A nanobody against a molybdopterin synthase sulfur carrier subunit

A surface that mixes carboxylates with hydrophobic side chains poses a double problem: a binder must cover the nonpolar groups while compensating any charge it strips of water. Such a site, made of helices and loops, lies on the molybdopterin synthase sulfur carrier subunit from Alphaproteobacteria.

Target sequence: MKILYFSWLKEKVGKSLEEIEKPNEVHSIKDLIEFLENSSANHQNAFKHLKSIKVAVNKEFADFETLINEKDEIAFFPPVTGG

Starting nanobody: QVQLQESGGGLVQAGGSLRLSCAASGNTSNIAYMGWYRQAPGKEREFVAGIFFTYPNYADSVKGRFTISRDNAKNTVYLQMNSLKPEDTAVYYCAAKERYEREAYWGQGTQVTVSS

Predicted starting complex, target first:
């Protein structure tokens, strides 16, 4: 699956894109965030404040309960204003 | 409700190896993450290696030298440390996190000293 990071998320993670094989235990965006924040200190810092993070799945706005598949493109980005 | 006990620390010469173990006890059924962190005197605690279910991750400074593994039947995580350097000298701490929890349970630490 592709994961895209925008704005300060990109800066904190240290990359704009990463590709991973979806872990068997990851079914939702919430699960994906849990996996990513435990994969490095940079990811942990980037996902520290979930209220400051929005997500899109295949270019459509999503929420943290949205189910995801191996071929999906996931984008993490700040809220529209005040981020 | 989770207790962690590290073992396997000690004194070793540069180029040597050590294997650390961390056994989890108590309410262990919901543990998704186990990892190793280290703290040298006068420095902040830093990430060394972690395993989320079966998926390992490593700090750049230890890649290729350290290997993390997990035995779910024993609720135990291991850190195989090879090609040890004096800069690996630290207290090594085991951590565990339950699913969706940010707060970790911590062990008491085990000293690793690498002499030149």
């Amino acid at each position: 699956m592709k994961i895209l990071y925008f704005s300060w998320l990109k800066e904190k993670v240290g990359k704009s894109l990463e590709e991973i094989e979806k872990p068997n235990e990851v079914h939702s965006i919430k699960d994906l965030i849990e996996f990513l924040e435990n994969s490095s200190a940079n990811h942990q810092n980037a996902f520290k404040h979930l209220k400051s993070i929005k997500v899109a799945v295949n270019k459509e706005f999503a929420d943290f309960e949205t189910l995801i598949n191996e071929k999906d493109e996931i984008a993490f980005f700040p809220p529209v204003t005040g981020g | 409700q989770v207790q962690l006990q590290e073992s396997g620390g000690g004194l070793v010469q540069a180029g040597g190896s050590l294997r650390l173990s961390c056994a989890a006890s108590g309410n262990t059924s919901n543990i998704a993450y186990m990892g190793w962190y280290r703290q040298a005197p006068g420095k902040e605690r830093e990430f060394v290696a972690g395993i989320f279910f079966t998926y390992p991750n490593y700090a750049d400074s230890v890649k290729g030298r350290f290997t993390i593994s997990r035995d779910n039947a024993k609720n135990t995580v291991y850190l195989q440390m090879n090609s040890l350097k004096p800069e690996d000298t630290a207290v090594y701490y085991c951590a565990a996190k339950e699913r969706y929890e940010r707060e970790a349970y911590w062990g008491q630490g085990t000293q690793v000293t690498v002499s030149s």

All structures and effects described here come from computation, and none has been measured. Residues are numbered sequentially along each chain, not by an antibody scheme. Each substitution is made in the nanobody, and each mutant is built on and compared with the running best, initially the starting design.

Mutant 1. Y55I replaces a CDR2 tyrosine that rests against target Pro23 and Phe35 and hydrogen-bonds to the backbone of target Asn24. The modelled interaction gets weaker. Isoleucine keeps only the Phe35 contact, probably because it lacks the reach and the hydroxyl to engage the target loop.

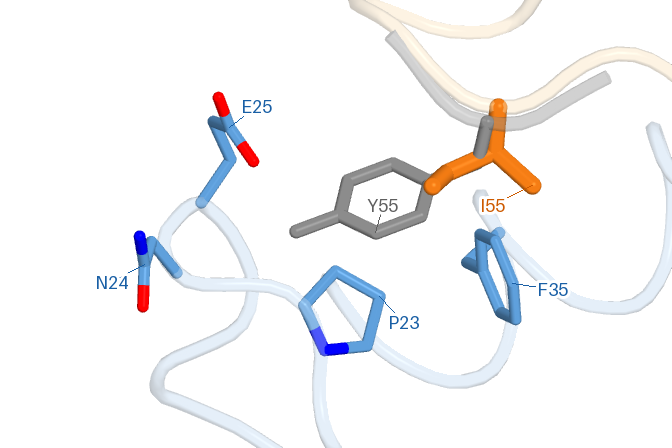
Y55I, with the old side chain gray, the new one orange, and target Pro23, Asn24, Glu25 and Phe35 blue. In every panel, a dashed line is a polar contact in that particular model; the text goes by what most predictions agree on, which may be fewer bonds.

Mutant 2. F52L exchanges a CDR2 ring lying against target Glu34 and Phe35 for a branched chain. Predicted strength is essentially unchanged, and the substitution is not kept. Leucine touches the same two residues, suggesting that aromaticity is dispensable here.

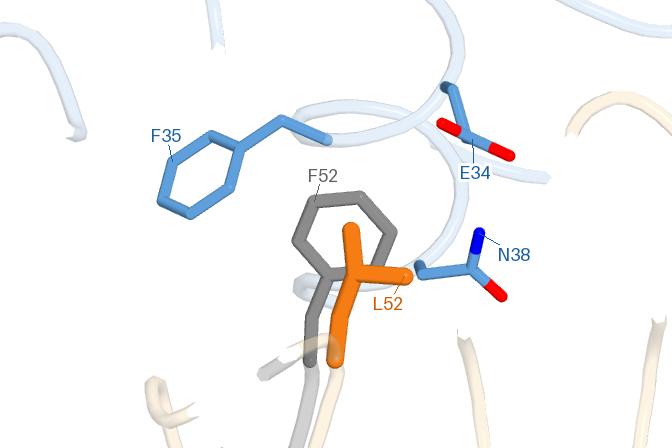
F52L beside target Glu34, Phe35 and Asn38.

Mutant 3. F52K puts a positive charge in place of the same ring, next to target Glu34 and Phe35. The modelled interaction becomes much weaker, and no reliable binding geometry emerges. The cost of burying an ammonium group beside Phe35 may outweigh any attraction to the glutamate.

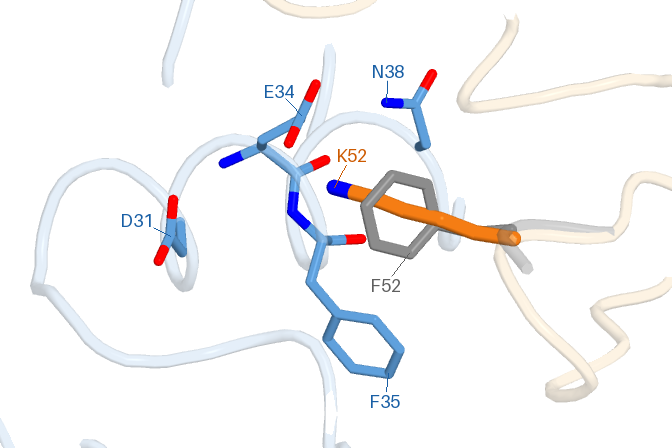
F52K laid onto the earlier design's pose, with target Asp31, Glu34, Phe35 and Asn38.

Mutant 4. T54E alters a CDR2 threonine with no steady target contact. The computed interaction holds level, so threonine stays. The new carboxylate lies near the like charge of target Glu25, while binder Phe52 gains contact with target Asn38. These effects may be small or may cancel.

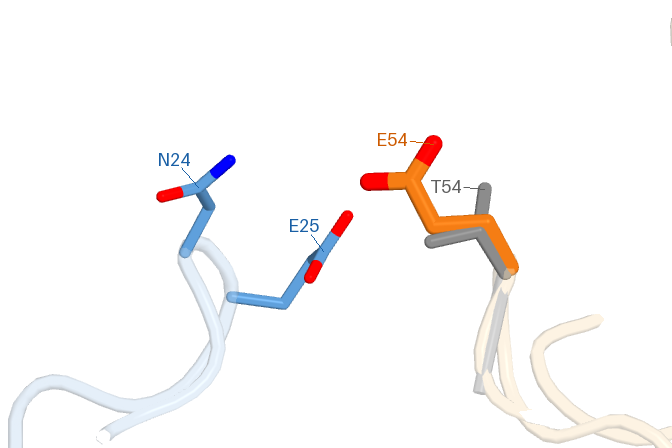
T54E near target Asn24 and Glu25.

Mutant 5. R102E reverses the charge of a CDR3 arginine that forms a salt bridge with target Glu37 and hydrogen bonds to the backbone of target Phe47 and Lys48. A weaker modelled interaction results, with the nanobody's placement uncertain. Glutamate presumably repels Glu37, and it cannot donate hydrogen bonds to backbone carbonyls.

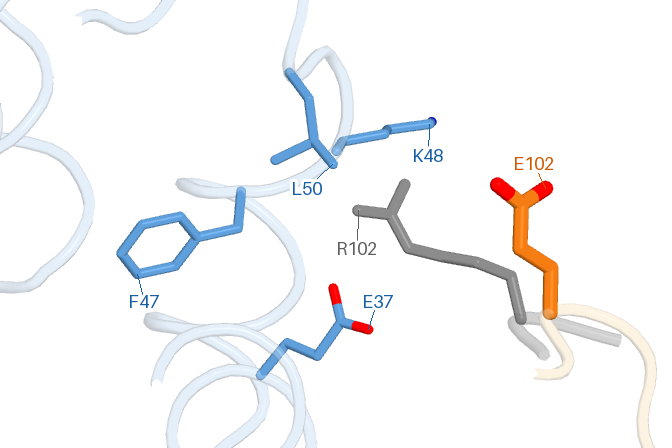
R102E with target Glu37, Phe47, Lys48 and Leu50.

Mutant 6. S29I changes a CDR1 serine that makes no consistent contact with the target. The prediction is about the same, and the starting design remains the running best. Isoleucine finds no partner either, apparently lying too far from the interface.

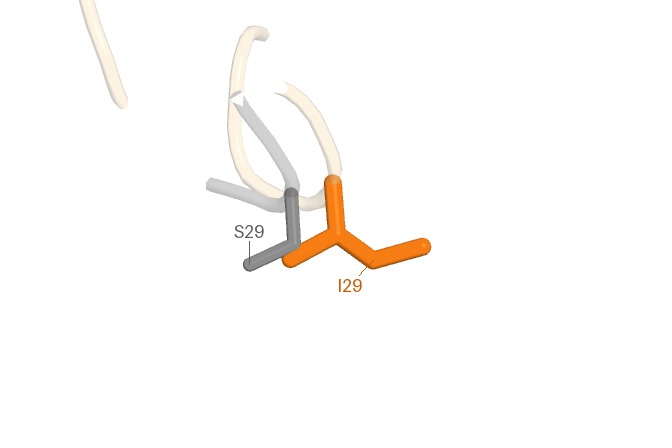
S29I, with no target residue close enough to be drawn.

Mutant 7. Y100L replaces a CDR3 tyrosine that leans on target Lys30 and Glu34, hydrogen-bonds to target Asp31, and bonds through its own backbone to Glu34. The modelled interaction gets stronger, making this the running best. Leucine keeps all but the Asp31 bond. Elsewhere, binder Arg99 gains a hydrogen bond to the backbone of target Glu25, and the nanobody's own Phe47 meets target Ser39 and Ser40. The smaller side chain may let the surfaces settle together.

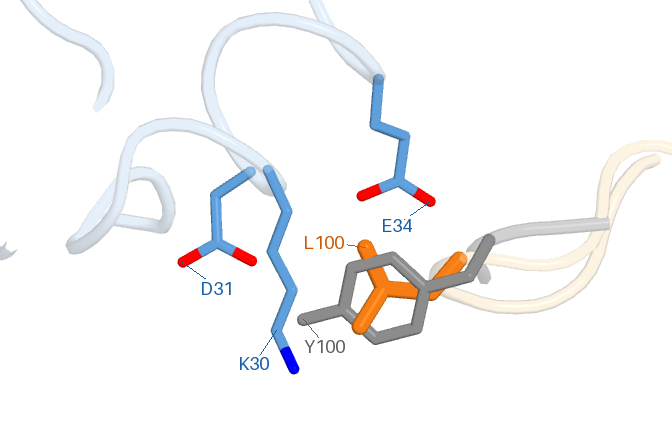
Y100L against target Lys30, Asp31 and Glu34.

Mutant 8. R102L puts a hydrocarbon where arginine engages target Glu37 and the backbone of target Phe47 and Lys48. The computed interaction weakens sharply. No dependable arrangement is found, plausibly because leucine supplies neither charge nor side-chain hydrogen bonds.

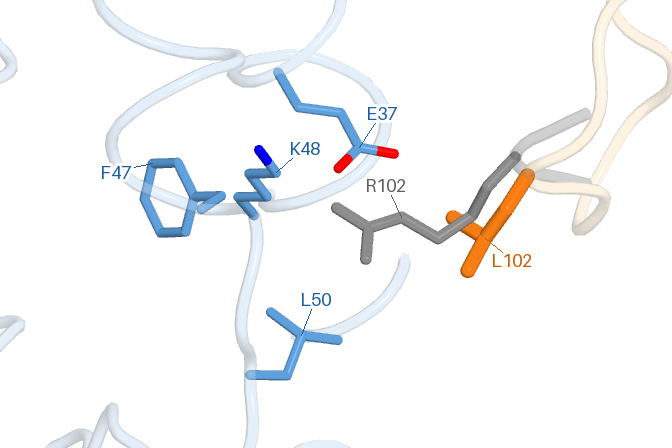
R102L laid onto the earlier design's pose, with target Glu37, Phe47, Lys48 and Leu50.

Mutant 9. Y55F removes the hydroxyl from a tyrosine that, in the running best, touches target Pro23 and bonds to the backbone of target Asn24. The modelled interaction is far weaker. Phenylalanine contacts target Pro23 and Phe35, and binder Phe52 reaches target Asn38, but the hydrogen bond is gone and binder Phe47 leaves target Ser39 and Ser40. The hydroxyl may help hold this particular orientation.

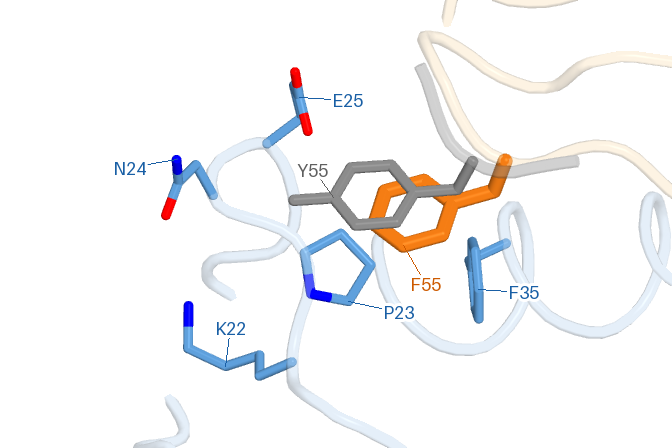
Y55F with target Lys22, Pro23, Asn24, Glu25 and Phe35.

Mutant 10. F53Q trades a CDR2 ring resting on target Glu25 for an amide. Predicted strength falls steeply, and the complex has no well-defined geometry. A broad, rigid ring probably covers the glutamate's methylene groups better than a flexible polar chain, although that lone contact hardly explains so large a loss.

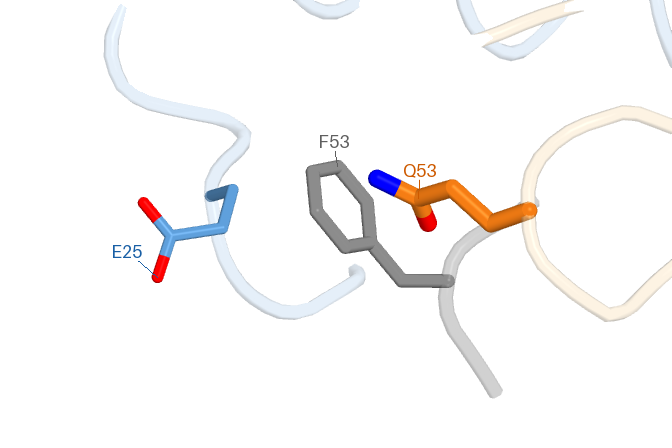
F53Q beside target Glu25.

Mutant 11. Y55T offers a short hydroxyl-bearing residue in place of the tyrosine that reaches target Pro23 and Asn24. The modelled interaction weakens greatly. The nanobody cannot be placed with confidence, which suggests that a hydroxyl is of little use without the ring that positions it.

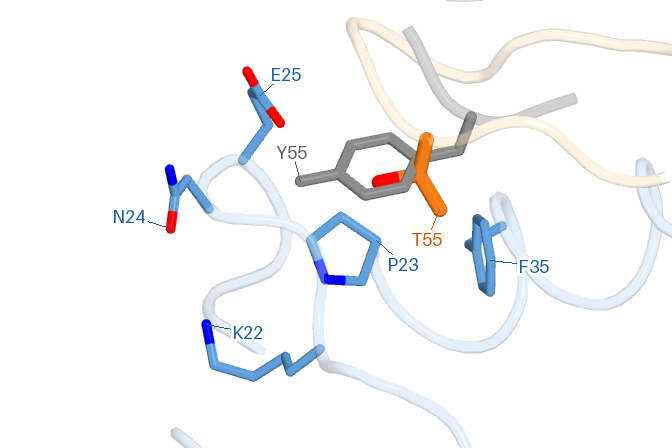
Y55T with target Lys22, Pro23, Asn24, Glu25 and Phe35.

Mutant 12. R102K changes the cation that pairs with target Glu37 and bonds to the backbone of target Phe47 and Lys48. The result is a much weaker computed interaction. Lysine lies against Glu37, keeping the salt bridge and the bond to target Phe47, but misses Lys48. Binder Phe47 also loses target Ser39 and Ser40. Charge alone seems insufficient without the guanidinium group's spread of donors.

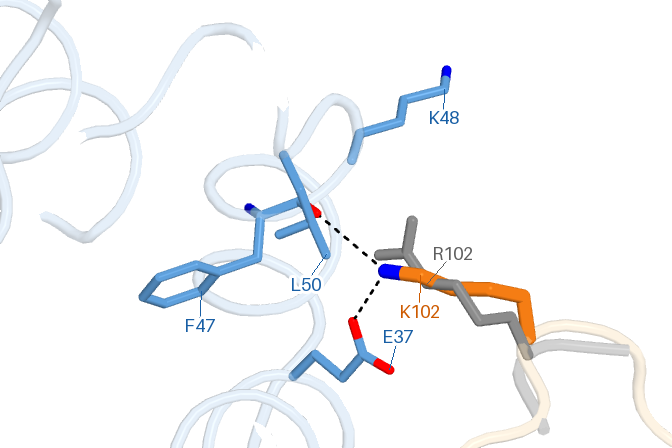
R102K with target Glu37, Phe47, Lys48 and Leu50.

Mutant 13. R102D sets a short acid in place of the arginine linking target Glu37 to the backbone of target Phe47 and Lys48. The modelled interaction gets far weaker, with no trustworthy pose. As with glutamate, repulsion and missing donors are the likely causes.

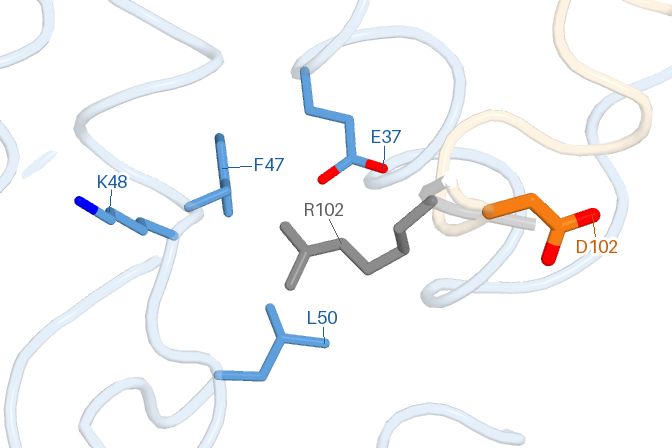
R102D laid onto the earlier design's pose, with target Glu37, Phe47, Lys48 and Leu50.

Mutant 14. F52V shrinks the side chain that contacts target Glu34 and Phe35. The modelled interaction strengthens, and F52V joins Y100L in the running best. Valine touches target Phe35 and Asn38, while binder Phe53 adds contacts with target Pro23, Glu34 and Phe35. Valine probably makes room for the neighbouring ring, a gain not seen with the larger leucine in the starting design. Binder Phe47 loses target Ser39 and Ser40, and binder Tyr55 loses its bond to target Asn24, so neither interaction appears essential in this arrangement.

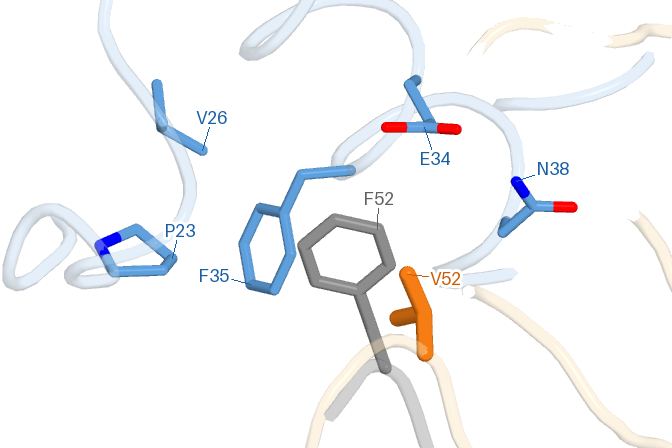
F52V among target Pro23, Val26, Glu34, Phe35 and Asn38.

Mutant 15. R99K replaces a CDR3 arginine that forms salt bridges with target Asp31 and Glu34, lies along the latter, and bonds to the backbone of target Glu25. The predicted interaction is much weaker, and its geometry is unresolved. A single ammonium group probably cannot serve all three partners.

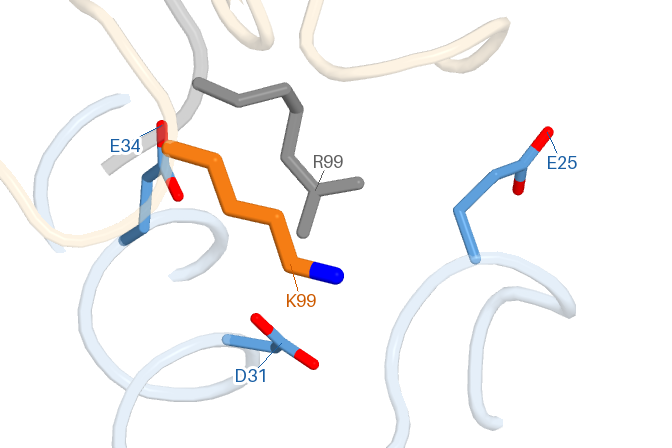
R99K with target Glu25, Asp31 and Glu34.

Mutant 16. Y33G removes a CDR1 ring that sits against target Asn38. A large drop in modelled strength follows, leaving no convincing placement. Lost packing, a more flexible backbone, or both could be responsible.

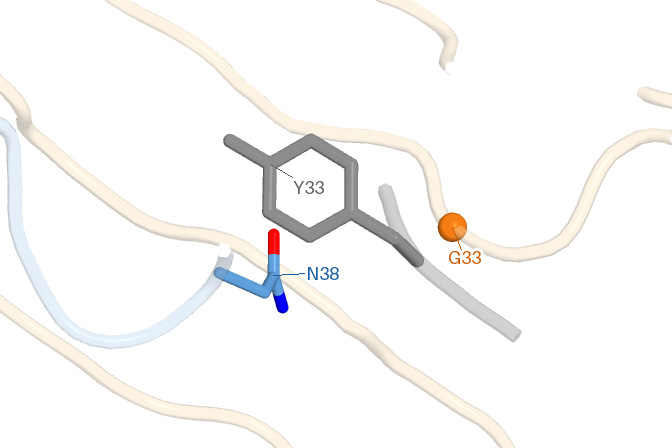
Y33G beside target Asn38.

Mutant 17. R99Y introduces a phenol where arginine joins target Glu25, Asp31 and Glu34. The computed interaction becomes far weaker. No reliable pose appears, presumably because a neutral ring cannot compensate two carboxylates.

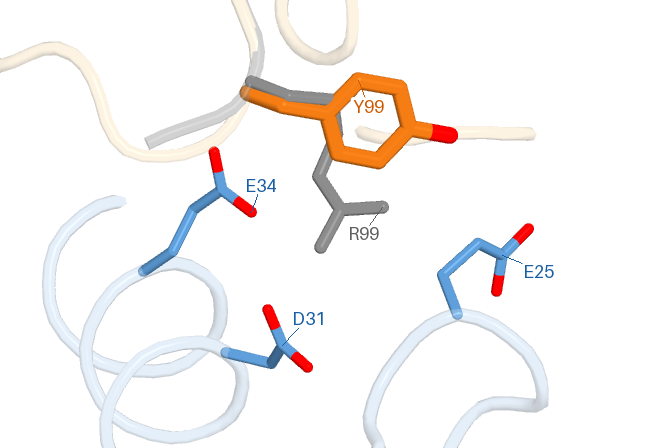
R99Y laid onto the earlier design's pose, with target Glu25, Asp31 and Glu34.

The best design overall is mutant 14, carrying F52V and Y100L. Its modelled interaction is much stronger than that of the starting design, and its interface is predicted with moderate confidence.

Final nanobody: QVQLQESGGGLVQAGGSLRLSCAASGNTSNIAYMGWYRQAPGKEREFVAGIVFTYPNYADSVKGRFTISRDNAKNTVYLQMNSLKPEDTAVYYCAAKERLEREAYWGQGTQVTVSS

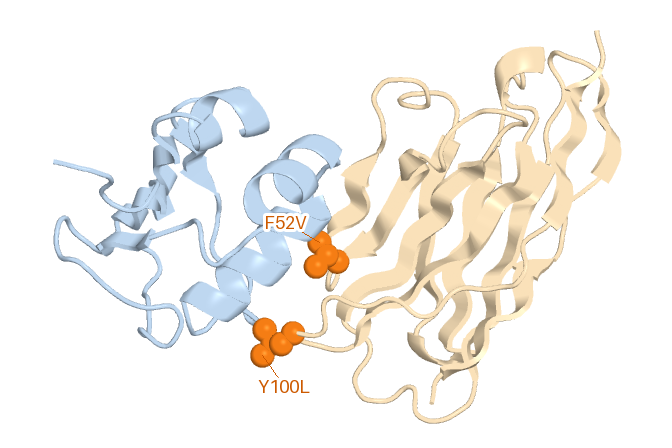
The final complex, with the target pale blue, the nanobody pale orange, and the side chains changed by F52V and Y100L as orange spheres.

Against this target, the predictions favor two CDR3 arginines that each join acidic side chains to the target's backbone: binder Arg99 for target Asp31, Glu34 and the Glu25 backbone, and binder Arg102 for target Glu37 and the Phe47 backbone. Between them, leucine is preferred to tyrosine at binder position 100, against target Lys30 and Glu34.

Around target Pro23 and Phe35, the predictions favor a small hydrophobic residue at binder position 52, followed by phenylalanine at 53 and tyrosine at 55. Binder Tyr33 should keep its place against target Asn38. Binder Lys97 and Asn57 meet target Asn38 and Ser39 respectively, but their importance is untested.

The changes to avoid in the binder, as modelled, are replacing either arginine, even with lysine, putting lysine at 52, giving up the rings at 33 and 53, and shortening Tyr55 or removing its hydroxyl.